Edits to a minibinder against LecE

The target was LecE from Alcaligenaceae, possibly a single domain of the protein.

Target sequence: MDRGEAWPLFGHFTGVVANMAQALDRERLALAQALGFTLPTLAQHYSRSYHVPLGPLEDIARAIDARGAGPLGPARLAHRYVLEDVPFGLVFQERLARLLGVDCPLLSACITLLEAVYAESFRDRNYLLAELLPEGMSAEALLAACRSACAAS

Starting binder sequence: RDRDRDRDRNRFFFLFAINFAKSFGGDSAVKVRALLLKVLNGDDDDDDDDIDLDEEERELANEFKKVFDGSPESKVRLLYKFLAFIIEKNR

Binding was never measured, and every structure and outcome here was predicted by computation.

The first design put glycine in place of the binder's Ala84, and the predicted consequence for complex formation was a gain. Alanine had rested against the target's Cys146, whereas glycine only grazed Cys146 and Cys150. Losing the methyl group may have let the binder's fourth helix settle closer, since its Lys81 now reached the target's Ala149 and Cys150. This design became the running best.

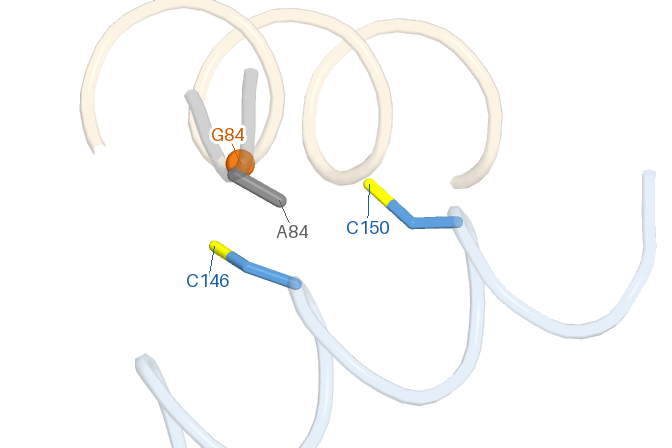
Glycine in place of Ala84 beside target Cys146 and Cys150, with the old side chain gray, the new residue orange and the target's residues blue. Dashes in these pictures mark polar contacts in a single prediction; the description keeps to bonds found in a majority of the models.

With lysine in place of Arg9 and glutamate in place of Lys22, both in the binder's first helix, predicted affinity stood about level with that of the running best. Lys9 preserved the backbone hydrogen bond and contact with the target's Tyr127. Glu22 gave up salt bridges to the target's Glu5 and Asp85, suggesting that these were dispensable here. Neither edit was kept.

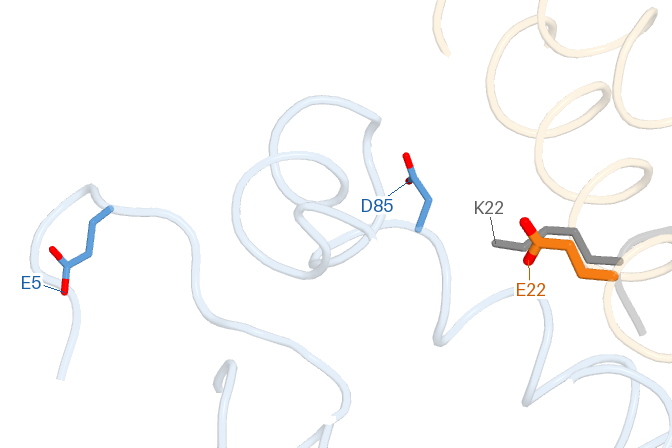
Glutamate in place of Lys22, with target Glu5 and Asp85.

Introducing glutamine in place of Phe16 and lysine in place of Glu73 into the binder increased its predicted affinity. Phe16 had lain against the target's Phe92, Asn126, Leu129 and Leu132. Glutamine stayed against Phe92 and Leu132, met Phe88 and Leu128, and hydrogen-bonded to Asn126 and the Phe88 backbone. Its amide plausibly satisfied polar groups that a phenyl ring could not. Position 73, in the fourth helix, lost a marginal contact with the target's Glu131. The effects could not be separated, and both edits were carried forward.

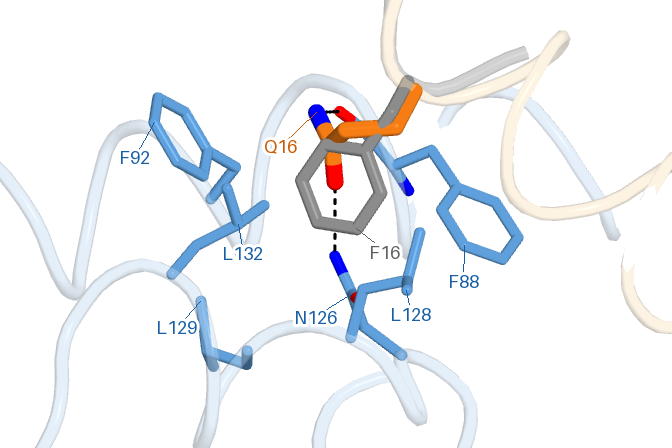
Glutamine in place of Phe16, with target Phe88, Phe92, Asn126 and Leu132.

The binder bearing leucine in place of Asn19 and serine in place of Asn90 was predicted to perform much like the running best. In the first helix, Leu19 retained asparagine's contacts with the target's Phe88 and Gly89 and added Asp85. Near the binder's C-terminus, Ser90 still touched the target's Phe37. Neither site seemed to require an amide, and the edits were dropped.

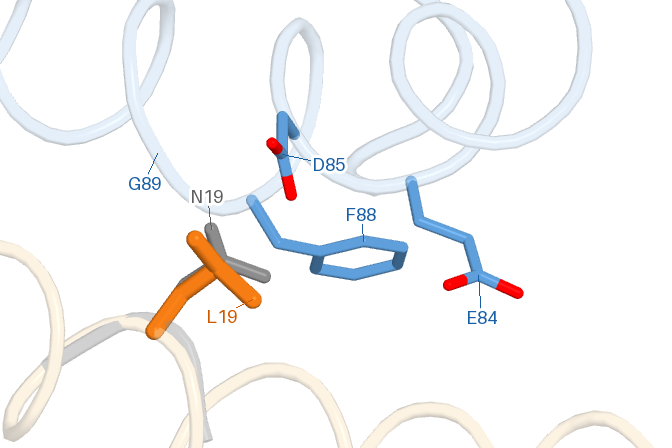
Leucine in place of Asn19, with target Asp85, Phe88 and Gly89.

With alanine in place of both Gln16 and Leu40 in the binder, modelled affinity was greatly diminished versus the running best. Ala16 lost glutamine's hydrogen bonds and all steady contact with the target, probably leaving a gap that either glutamine or phenylalanine could fill. Leu40, in the second helix, had no lasting target contact, but shortening it might have weakened the binder's fold. Both edits were discarded.

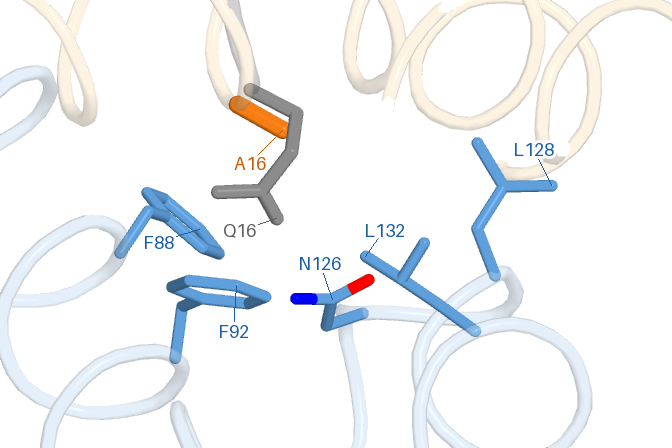
Alanine in place of Gln16, with target Phe88, Phe92, Asn126 and Leu132.

Methionine in place of Phe20 and lysine in place of Ser23, in the binder's first helix, brought a predicted gain in complex formation. Phenylalanine had touched the target's Phe92, and the more flexible methionine reached Leu132 as well. Lys23 retained the backbone hydrogen bond to the target's Arg28 and traded serine's hydrogen bond to Gln93 for contact along Gly89 and Gln93. The binder's Phe24 also gained contact with the target's Phe92 and Gln93, so the pair may have fitted this surface more snugly. Both edits joined the running best.

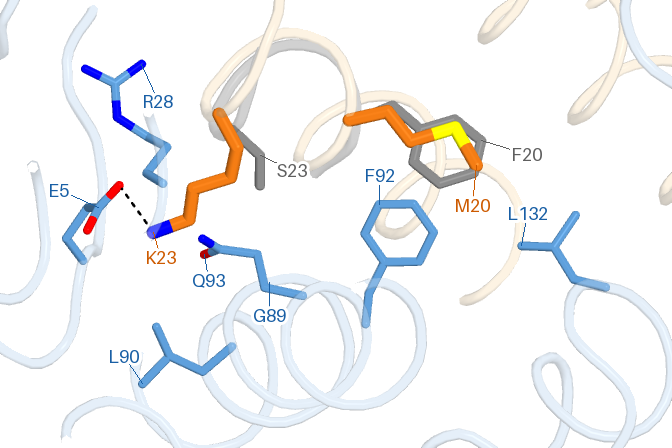
Methionine in place of Phe20 and lysine in place of Ser23, with target Arg28, Gly89, Phe92, Gln93 and Leu132.

After serine in place of Pro72 and glutamine in place of Val76, the binder's predicted affinity stood far below that of the running best, and no reliable bound arrangement emerged. Val76 had sat against the target's Glu131 and Leu132, while Pro72 only brushed Glu131. A polar amide may have suited the leucine poorly, or proline may have been shaping the start of the fourth helix. Neither edit was kept.

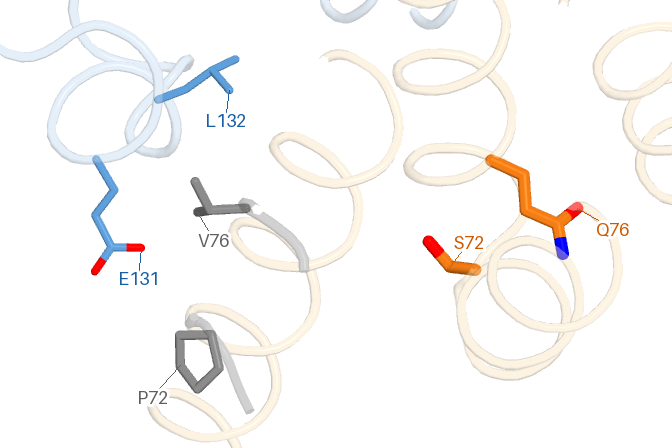
Serine in place of Pro72 and glutamine in place of Val76, laid onto the earlier design's pose beside target Glu131 and Leu132.

Introducing glutamine in place of Arg11 and threonine in place of Lys23 left the binder's expected affinity essentially unchanged. Gln11 forfeited a salt bridge to the target's Glu84. Thr23 lost the target's Gly89 but still touched Gln93 and held the backbone hydrogen bond to Arg28, which needs no particular side chain. Neither positive charge appeared essential, and the running best stayed.

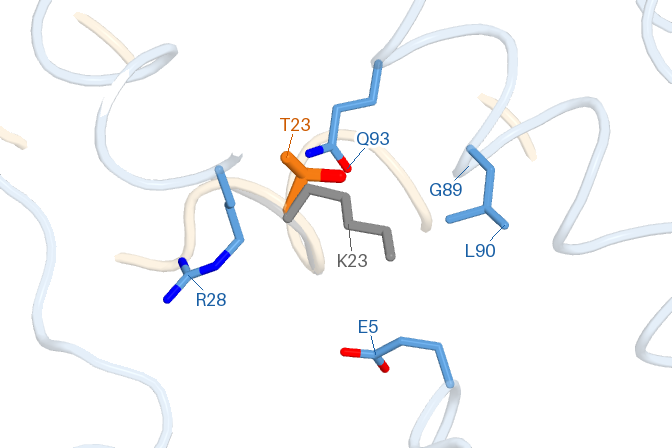
Threonine in place of Lys23, with target Arg28, Gly89 and Gln93.

The binder bearing alanine in place of Ser28 performed about like the running best in the prediction. Neither residue at this second-helix position made steady contact with the target. A new salt bridge from the binder's Asp27 to the target's Arg48 brought no evident benefit, and the edit was dropped.

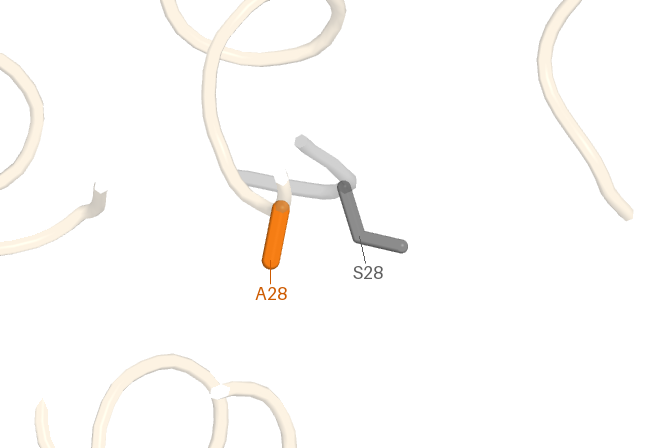
Alanine in place of Ser28, with no target residue close enough to draw.

With lysine in place of Arg9 and leucine in place of Met20 in the binder, computed affinity was roughly retained. Lys9 stayed against the target's Tyr127. Leu20 touched the target's Phe92 but fell short of Leu132, which suggested that a hydrophobic residue here need not span both. Neither edit was adopted.

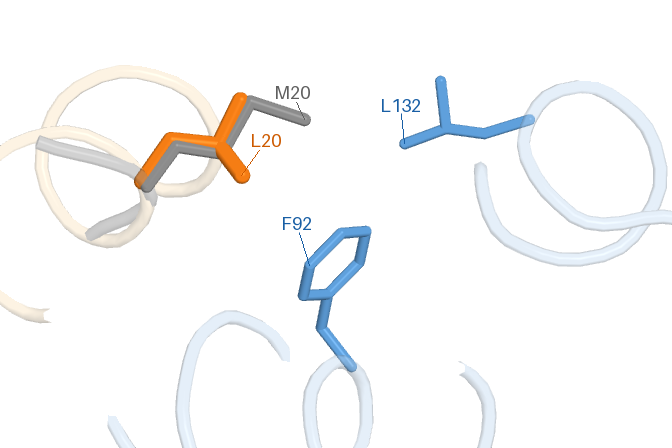
Leucine in place of Met20, with target Phe92 and Leu132.

Lysine in place of the binder's Arg9, this time with arginine in place of Tyr80, made no clear difference to predicted complex formation. Lys9 added a backbone hydrogen bond to the target's Tyr127. In the fourth helix, Arg80 reproduced tyrosine's hydrogen bonds to the target backbone at Glu131 and Leu132 and its contacts with Leu132 and Cys146, but lost Met137, Leu142 and Ala145. The edits were not kept.

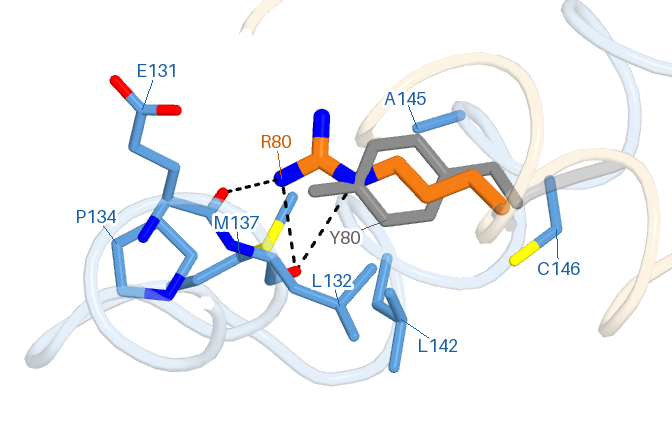
Arginine in place of Tyr80, with target Glu131, Leu132, Met137, Leu142, Ala145 and Cys146.

When the binder had glutamine in place of Glu57 alongside arginine in place of Tyr80, predicted affinity stood about level with that of the running best. Position 57, in the third helix, made no steady target contact either way. Arg80 again hydrogen-bonded to the target backbone at Glu131 and Leu132, hinting that a long hydrogen-bond donor mattered more than the ring. The running best was unchanged.

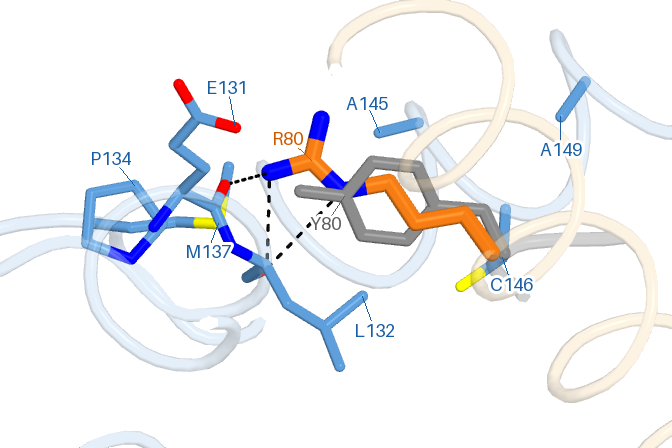
Arginine in place of Tyr80, with target Glu131, Leu132 and Cys146.

Introducing isoleucine in place of Arg9 and valine in place of Leu79 into the binder decreased its predicted affinity. Ile9 lost the contact with the target's Tyr127 that arginine and lysine had both made. Val79, in the fourth helix, still touched the target's Leu132, while the binder's Phe24 lost Phe92 and Gln93. Both new residues are beta-branched and may have suited their helices less well. The edits were discarded.

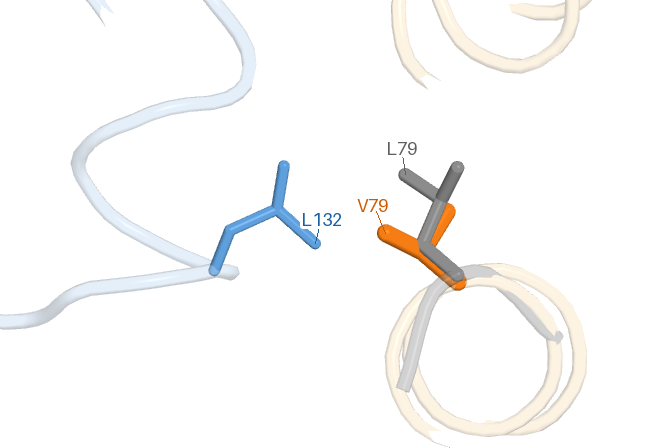
Valine in place of Leu79, with target Leu132.

The binder bearing leucine in place of Pro72 and lysine in place of Leu83 was predicted to underperform the running best by a wide margin, with no dependable placement on the target. Leu83 had nestled against the target's Leu142 and Cys146, where burying a charge would probably be costly. However, both designs that replaced the binder's Pro72 lost their placement, so that edit could equally have been responsible. Neither was kept.

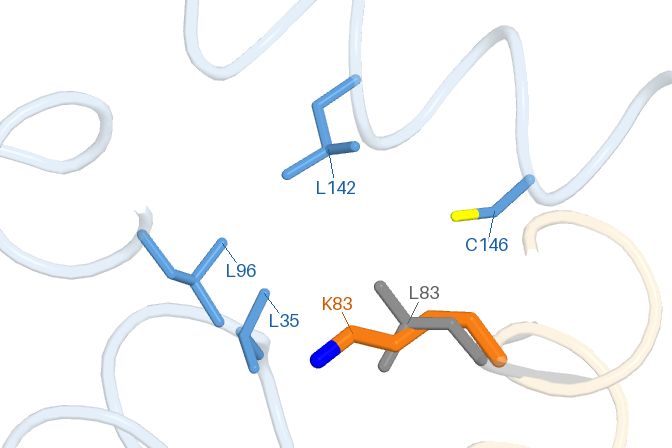
Lysine in place of Leu83, with target Leu35, Leu96, Leu142 and Cys146.

With tyrosine in place of Val76 and tryptophan in place of Arg77 in the binder, modelled affinity was about retained. Tyr76 added the target's Leu128 to valine's contacts with Glu131 and Leu132, and Trp77 added Ser148 to arginine's contact with Ala149. The binder's Arg9 meanwhile lost the target's Tyr127. There seemed to be room for rings but no net reward, and the edits were dropped.

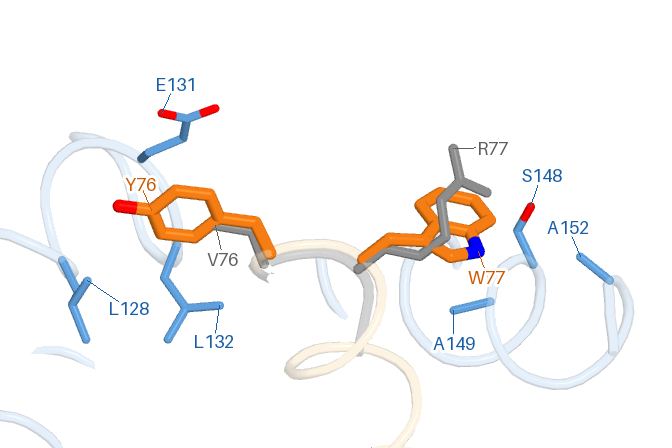
Tyrosine in place of Val76 and tryptophan in place of Arg77, with target Leu128, Glu131, Leu132, Ser148 and Ala149.

Asparagine in place of Leu15 and arginine in place of Lys81 in the binder made little difference to predicted complex formation. Asn15 stayed against the target's Glu84 and Phe88 and added a hydrogen bond to Glu84, perhaps offsetting the lost hydrophobic surface. Arg81 extended lysine's contacts with the target's Ala149 and Cys150 to Ser153. Neither edit was adopted.

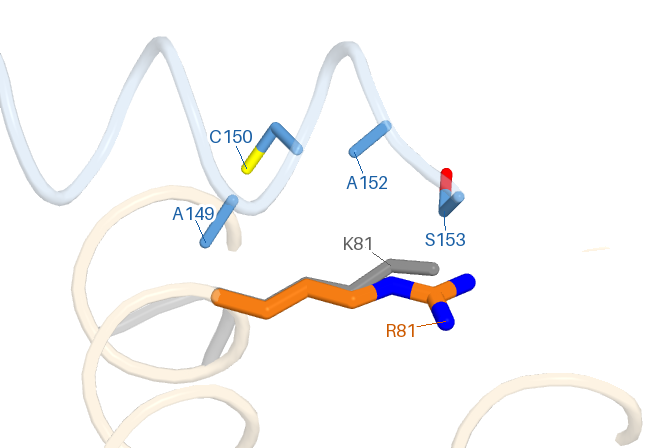
Arginine in place of Lys81, with target Ala149, Cys150 and Ser153.

After lysine in place of the binder's Gly70, expected affinity stood about level with that of the running best. This loop position had no lasting target contact before or after, so the new charge presumably found no partner. The edit was not carried forward.

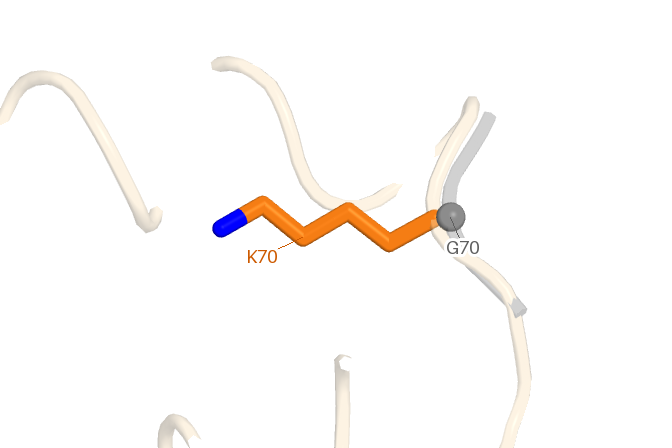
Lysine in place of Gly70, with no target residue close enough to draw.

Introducing arginine in place of Lys22 and threonine in place of Ile86 into the binder decreased its predicted affinity. Lys22 had touched the target's Glu5 and formed a salt bridge with Asp85, whereas arginine only skimmed Tyr81 and Asp85. Position 86, in the fourth helix, grazed the target's Phe37 either way. The design with Glu22 had lost the same bridge without evident cost, so the contacts did not explain the decline. Both edits were discarded.

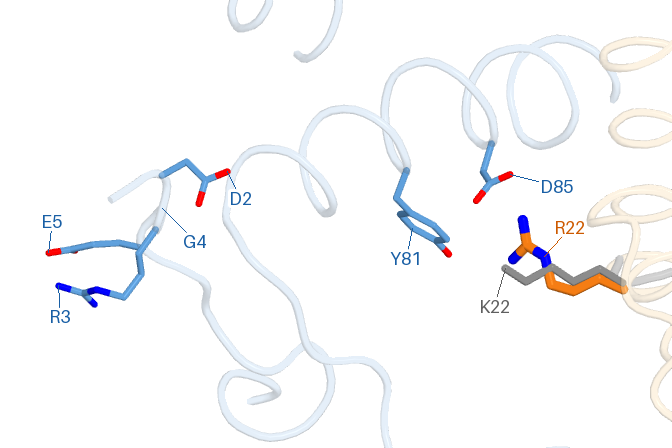
Arginine in place of Lys22, with target Glu5, Tyr81 and Asp85.

The best design overall carried glutamine in place of Phe16, methionine in place of Phe20, lysine in place of Ser23 and Glu73, and glycine in place of Ala84. It was predicted to bind far better than the starting binder, with a confidently modelled interface.

Final binder sequence: RDRDRDRDRNRFFFLQAINMAKKFGGDSAVKVRALLLKVLNGDDDDDDDDIDLDEEERELANEFKKVFDGSPKSKVRLLYKFLGFIIEKNR

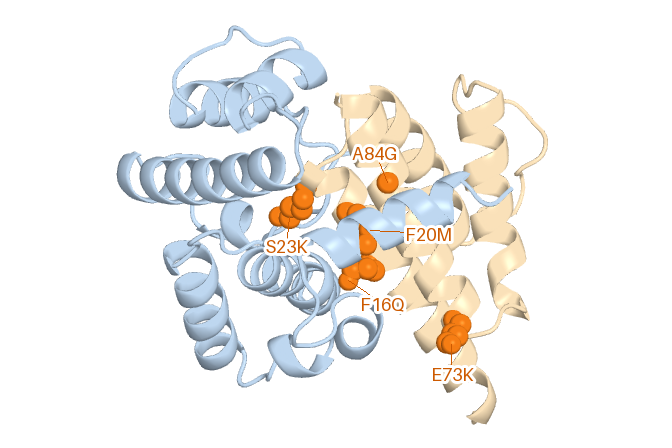
The whole final complex, with the target pale blue, the binder pale orange and the side chains that differ from the start as orange spheres.

The predictions favored an interface carried by the binder's first and fourth helices. In the first, they favored glutamine at 16, hydrogen-bonding to the target's Asn126 and Phe88 backbone, and methionine or leucine at 20 against the target's Phe92. The binder's Phe12 and Phe24, never varied, covered the target's Phe88 and Tyr127 and its patch around Leu31, Phe37 and Leu96, respectively. Binder position 23 accepted lysine or threonine, and 9 accepted arginine or lysine.

In the fourth helix, the predictions favored glycine over alanine at 84, the only gain traced to a single edit. They also favored tyrosine or arginine at 80 to hydrogen-bond to the target backbone at Glu131 and Leu132, valine or tyrosine at 76, and leucine at 83 against the target's Leu142 and Cys146. Peripheral salt bridges appeared to matter little.

The changes to avoid in the binder all came in pairs, so individual blame remained uncertain. The largest predicted losses followed alanine at both 16 and 40, and replacement of Pro72 together with glutamine at 76 or lysine at 83. Smaller losses followed isoleucine at 9 with valine at 79, and arginine at 22 with threonine at 86.